Interviewer: The binder covers a mostly helical patch, edged by strands and loops, on TsaE, a tRNA threonylcarbamoyladenosine biosynthesis protein from Flavobacteriales.

The target is: MVIEYSLNDLDIIAQTILSVITHKVIIFNGDMGTGKTTLIKALVKQLGSKDDVSSPTFSLVNTYETSNWDIYHFDLYRLNSIEEAYDFGIEDYFISDNWLFIEWPEIIKELLPNDYHIISLETLGVEKRQLTLK

The starting nanobody, numbered sequentially, is: QVQLVESGGGLVQPGGSLRLSCAASGFTISGYLMNWYRQVPGQGLEWVTSISSDGTTLYADSVKGRFTVSRDNPKSTVSLQMNSLKPEDTGVYYCMALKPGAVGDRHWGQGTQVTVSS

Here is the predicted structure of the unmutated complex.
């Protein structure tokens, strides 16, 4: 699925993503400033959480609550090795039946489950983005 | 009992037009994201368009400018106007309702066949 969107349309983009996906594990590709965290904020809202969403730069993971599930938001930008991922127990998150939104997933690529989605974001203009969902 | 029923499919020549309808019963669509998908035989489902509860629309690039989705919340119906039809638009068209914030609250129609052929 490929969609061009404006940053003003995040609610319907997030709703549409949730209508298409079949797995709760999603990795997010894109350069800094493409709007990965902004899109995650919209997804968290559409899943029914009222929690504030920000990049978990220092904590590596933020947890957002809904009535049915937790949402785990990872930012692995500062991770230097796969051993650091093991040290905070990332594998335990993968076996839970909860939502996982993962920014900067490259260092943990071999730890990903068999089934997950990939969202890739690209800047097309000041407020214009292209989303590819696999 | 919750139900979505699509209608308006048929055989049309390339360049022609069709209007699909999706009627809901057993619930109101006013709080739902309404979606159109299509399936080509032997392939997976392809997302075509979505319309939010407030009327905001999104279209797949392959149909943008040719298809128009609309909703009538009082009548619990969604329509898909399909213009400038191409053989690539051939497939079974499904309506789907998703309630934002309520996981698992999605409803599918049974589908209507659209065939674009000379």
């Amino acid at each position: 699925m490929v969609i061009e969107y404006s940053l003003n349309d995040l609610d319907i983009i997030a709703q549409t993503i949730l209508s298409v996906i079949t797995h709760k594990v999603i990795i997010f590709n894109g350069d800094m400033g493409t709007g990965k965290t902004t899109l995650i904020k919209a997804l968290v809202k559409q899943l029914g959480s009222k929690d504030d969403v920000s990049s978990p730069t220092f904590s590596l993971v933020n947890t957002y609550e809904t009535s049915n599930w937790d949402i785990y938001h990872f930012d692995l930008y500062r991770l230097n090795s796969i051993e650091e991922a093991y040290d905070f127990g990332i594998e335990d998150y993968f076996i839970s039946d909860n939502w996982l939104f993962i920014e900067w997933p490259e260092i943990i690529k071999e730890l990903l489950p068999n089934d997950y989605h990939i969202i890739s974001l690209e800047t097309l203009g000041v407020e214009k983005r292209q989303l590819t969902l696999k | 009992q919750v139900q979505l029923v699509e209608s308006g499919g048929g055989l049309v020549q390339p360049g022609g037009s069709l209007r699909l309808s999706c009627a809901a019963s057993g619930f109101t669509i006013s709080g739902y994201l309404m979606n159109w998908y299509r399936q080509v035989p032997g392939q997976g489902l392809e997302w075509v368009t979505s319309i939010s509860s407030d009327g905001t629309t999104l279209y797949a690039d392959s149909v943008k400018g040719r298809f128009t989705v609309s909703r009538d919340n009082p009548k619990s119906t969604v329509s898909l106007q399909m213009n400038s039809l191409k053989p690539e638009d051939t497939g079974v068209y499904y309506c789907m309702a998703l309630k934002p914030g309520a996981v698992g609250d999605r409803h599918w129609g049974q589908g209507t066949q659209v065939t674009v052929s000379s």

How do they meet?

Designer: The binder's framework and CDR loops lie against the target helix spanning I12 to V20, while CDR3 also reaches target Q46. Every structure and binding effect here is computed, not measured.

Interviewer: Does S50→R/R106→M strengthen, weaken or preserve binding?

Designer: Greatly weakens it, by this estimate. Binder S50 in CDR2 hydrogen-bonds to target T16, and R106 in CDR3 to the backbone of target L18 and S19. Methionine's side chain cannot donate such bonds, but no reliable pose emerges to show which swap matters.

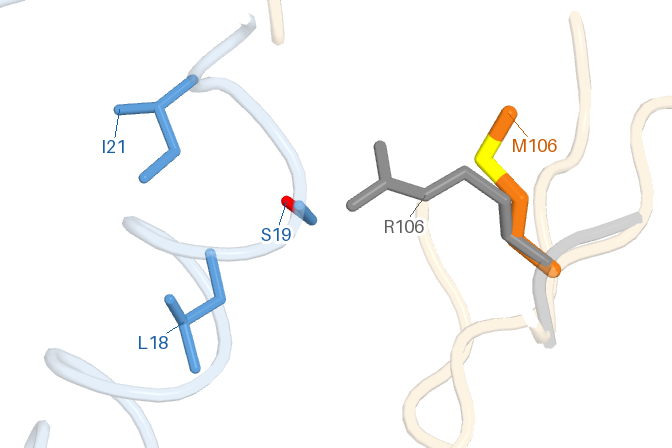
R106→M, overlaid on the earlier pose near target L18 and S19, with old side chains gray, new ones orange and target residues blue. Only one of the repeated predictions is pictured each time, with dashes for its possible hydrogen bonds; the text counts only contacts that most of the models share.

Interviewer: Does T56→S/G101→Y hold on more tightly?

Designer: Yes, in the prediction, making it the running best. Binder position 56 still touches target I12. In CDR3, Y101 keeps glycine's backbone hydrogen bond to target Q46 and adds packing against K45 and Q46. The ring plausibly helps, though both swaps arrive together.

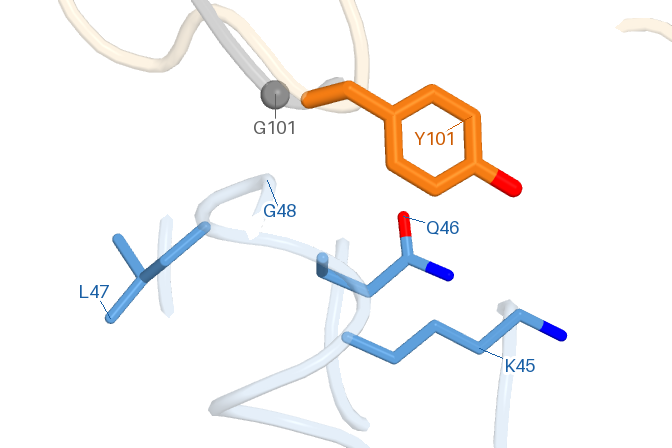
G101→Y beside target K45 and Q46.

Interviewer: Evaluate P100→Q: better, worse or equivalent?

Designer: A better predicted binder, so it is kept. Proline rests against target Q15, whereas glutamine only grazes Q15 and Q46. Binder V103 picks up packing on target W69, so perhaps removing the rigid proline lets CDR3 settle.

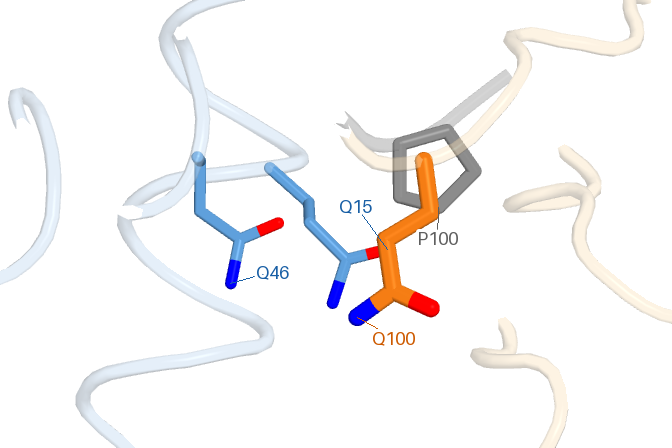
P100→Q near target Q15 and Q46.

Interviewer: Would L98→V/R106→K bind less well than the running best?

Designer: Yes, far less well in the model. In CDR3, the shorter valine gives up leucine's packing on target L18 and S19. Lysine bonds to the S19 backbone but misses L18. Framework residues Y37 and W47 also lose contact with target V20.

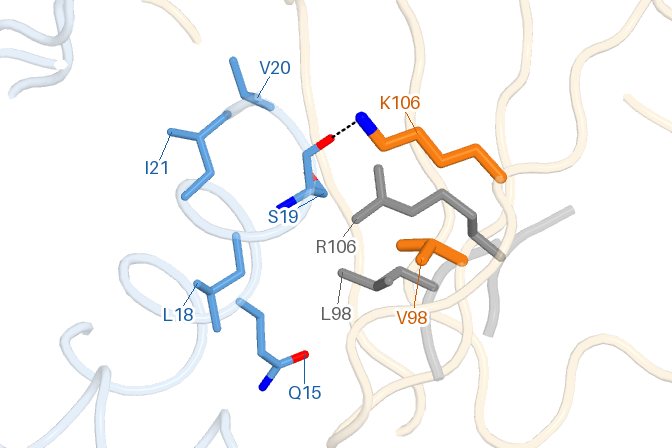
L98→V/R106→K around target L18 and S19.

Interviewer: What's L98→M/A102→N likely to do?

Designer: Likely enhance binding, and it becomes the running best. Flexible M98 covers target Q15 as well as L18 and S19, while position 102 remains peripheral. Binder Q100 gains a hydrogen bond to target Q46, though S50 loses its bond to T16. Methionine's reach may explain the gain, but it isn't tested alone.

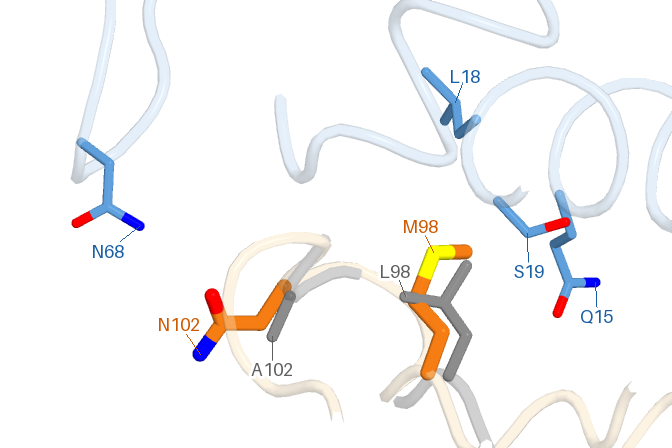
L98→M/A102→N near target Q15, L18, S19 and N68.

Interviewer: With S52→R/S56→Y, is the complex more or less stable?

Designer: Much less stable, as computed. Both CDR2 serines sit against target I12. Arginine merely brushes it, and tyrosine bonds to target D9 instead. CDR3 also loses hydrogen bonds to target Q46, suggesting that the added bulk unseats the binder.

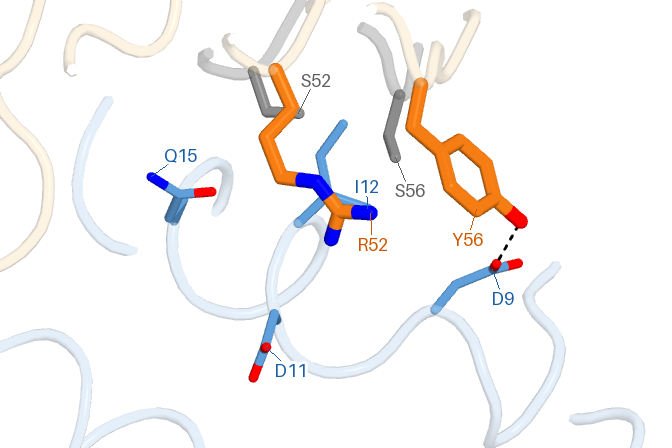
S52→R/S56→Y near target D9, D11 and I12.

Interviewer: What's your estimate for M96→R?

Designer: Predicted binding is preserved, and the running best stands. Methionine, in CDR3, touches target S19, while arginine finds no lasting partner. New hydrogen bonds from binder N35 and S50 to target S19 and T16 may compensate.

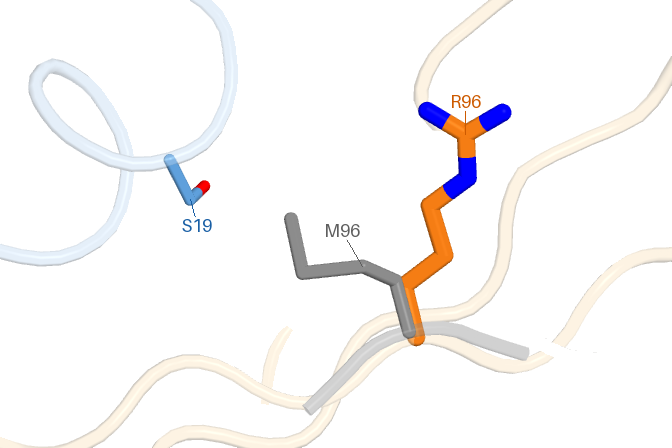
M96→R beside target S19.

Interviewer: Does S50→R/R106→K grip more tightly?

Designer: Seemingly not; its predicted grip loosens sharply, with no dependable pose. Binder S50 lies close to target I12 and T16, where arginine may not fit. Lysine keeps R106's charge but lacks the branched tip that bonds to the target's L18 and S19 backbone. Either could be responsible.

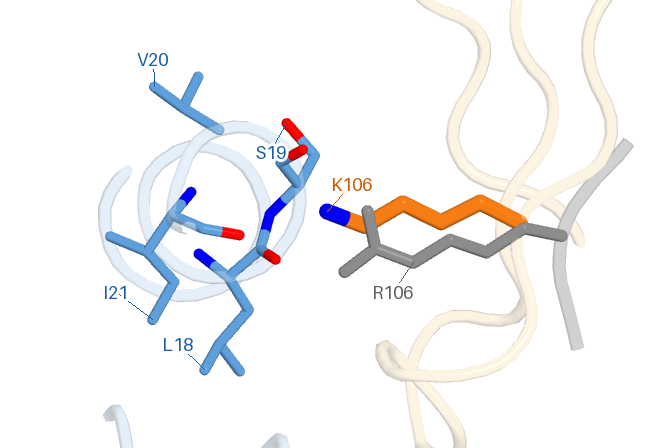
R106→K, overlaid on the earlier pose near target L18 and S19.

Interviewer: How do you rate L33→I/Y101→H?

Designer: A worse predicted binder. In CDR1, isoleucine touches target Q15 as leucine does. Histidine keeps the backbone bond to target Q46 and trades packing on K45 for a hydrogen bond to its backbone. Binder M98 loses Q15 and Q100 loses its Q46 bond, perhaps outweighing new bonds elsewhere.

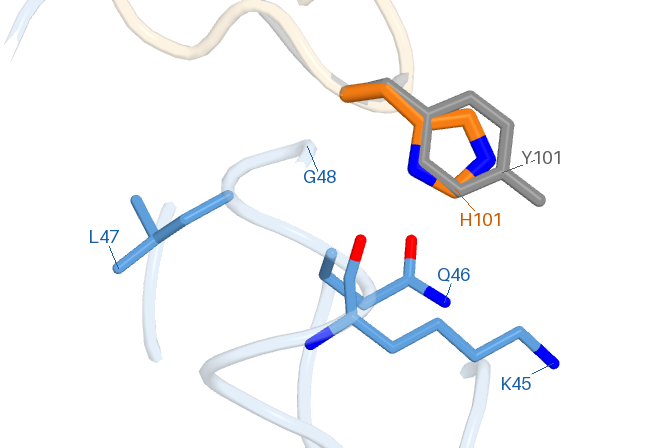
Y101→H beside target K45, Q46 and G48.

Interviewer: Would L33→N/N35→V bind less well?

Designer: No, about as well in the model, so it isn't adopted. Both CDR1 positions keep their roles, 33 against target Q15 and 35 skimming S19. Binder S50 takes over contact with target I12 from S52 and S56.

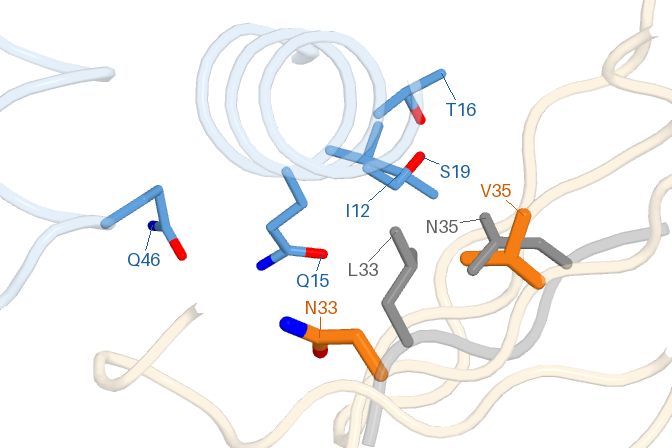
L33→N/N35→V near target Q15 and S19.

Interviewer: What's Y101→T likely to do?

Designer: Likely diminish binding. Threonine keeps neither the packing on target K45 and Q46 nor the backbone bond, and binder Q100's bond to Q46 goes too. This lone swap shows that tyrosine matters, probably by steadying the loop.

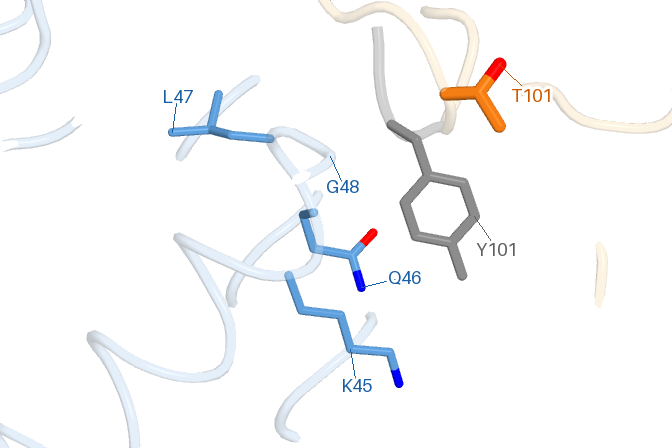
Y101→T near target K45 and Q46.

Interviewer: Would L33→D/Y101→S make the complex more or less stable?

Designer: Far less stable, by prediction. Aspartate still meets target Q15, but serine only skims Q46 through G48, without tyrosine's packing or backbone bond. Binder S52 and S56 also leave target I12.

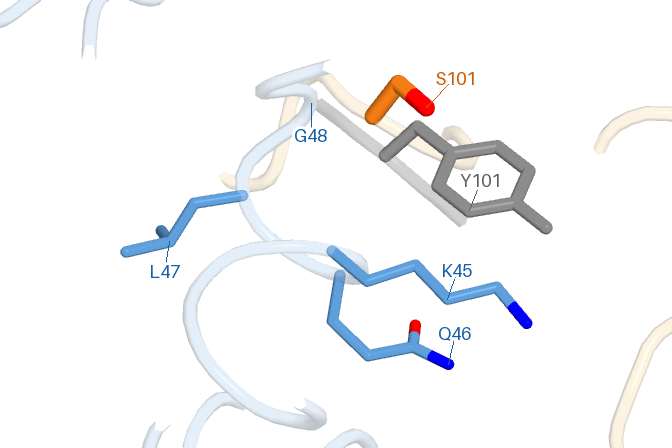
Y101→S near target K45 through G48.

Interviewer: Does L33→S/Y101→V strengthen, weaken or preserve binding?

Designer: Greatly weakens it, by this estimate. Serine adds a hydrogen bond to target Q15, but valine scarcely reaches Q46 and L47, and the binder's serines again lose I12. A small hydrophobic group apparently cannot replace the ring, though position 33 may contribute.

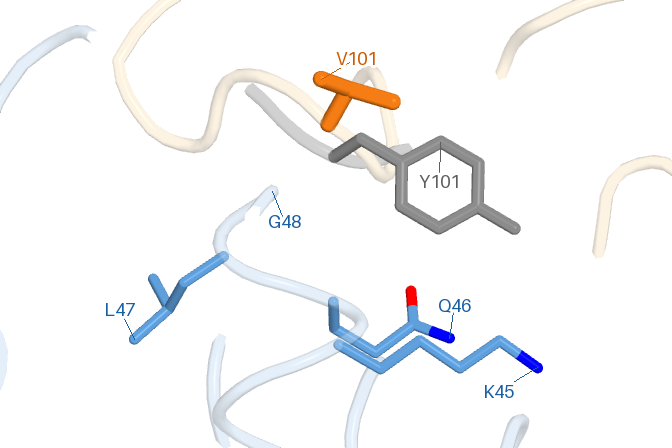
Y101→V near target K45 through G48.

Interviewer: Does M98→S/Y101→S hold on more tightly?

Designer: Seemingly not; the modelled grip is much looser and the pose shifts. S98 retains only a trace of methionine's contact with the target helix, and S101 moves from target K45 and Q46 to L18. Binder Y37 loses its bonds to target S19. Shrinking both side chains probably leaves CDR3 poorly anchored.

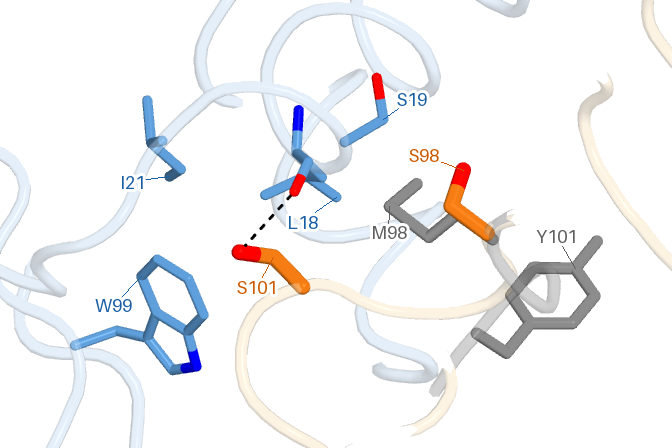
M98→S/Y101→S near target L18 and S19, with the old binder overlaid on the new pose.

Interviewer: Evaluate L58→G/Y101→D.

Designer: A far worse predicted binder. L58 in CDR2 covers target I3, I12, I13 and T16, a largely hydrophobic patch that glycine leaves almost bare. Aspartate makes no stable contact in tyrosine's place. Both losses plausibly count.

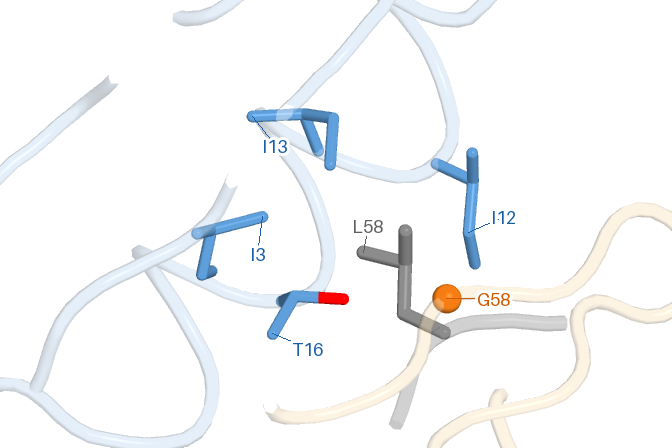
L58→G over target I3, I12, I13 and T16.

Interviewer: Would L58→H/Q100→Y bind less well than the running best?

Designer: Yes, far less well as computed, and no trustworthy pose results. Polar histidine may suit the target's isoleucines poorly, and tyrosine may disrupt Q100's contacts with target Q15 and Q46. Without a pose, both explanations are guesses.

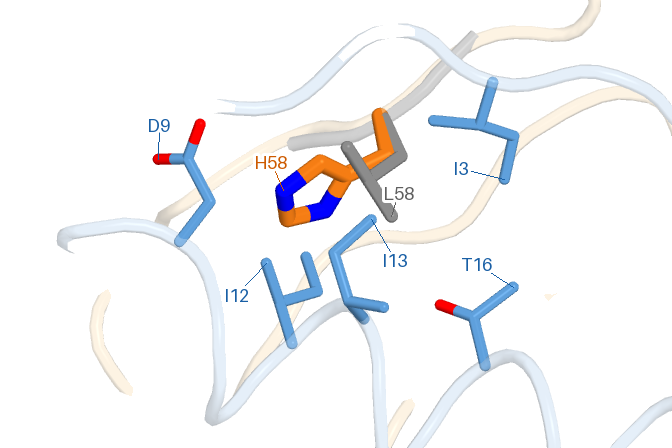
L58→H, overlaid on the earlier pose near target I3, I12, I13 and T16.

Interviewer: Which design is best overall?

Designer: The one carrying T56→S/L98→M/P100→Q/G101→Y/A102→N, predicted to bind far better than the start, with a confidently modelled interface.

Its sequence is: QVQLVESGGGLVQPGGSLRLSCAASGFTISGYLMNWYRQVPGQGLEWVTSISSDGSTLYADSVKGRFTVSRDNPKSTVSLQMNSLKPEDTGVYYCMAMKQYNVGDRHWGQGTQVTVSS

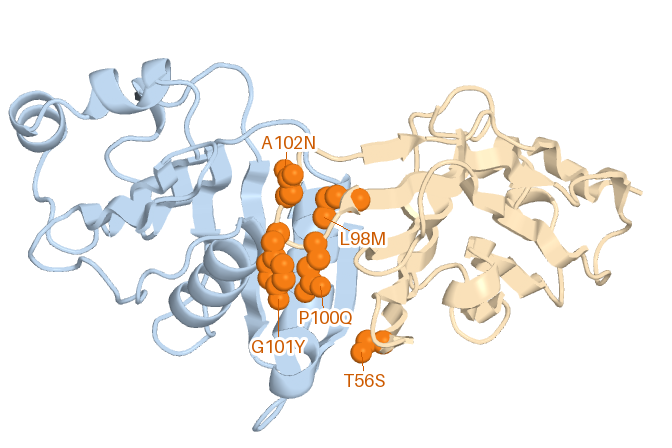
The final complex, with the target pale blue, the binder pale orange and changed side chains as orange spheres.

Interviewer: What does this target want from a binder?

Designer: The predictions favor hydrophobic cover from binder W47 and L58 over target I3 and its neighboring helix, with Y37 and R106 hydrogen-bonding around target L18 and S19. In CDR3, they favor a long, flexible methionine at 98, glutamine over proline at 100, and tyrosine at 101 against target K45 and Q46. Binder positions 33, 35 and 96 appear more tolerant.

They argue against bulk at binder positions 50, 52 and 56, shorter residues at 98, and replacing L58, Y101 or R106. Of those warnings, only the one for Y101 has a single swap behind it; the rest come from pairs.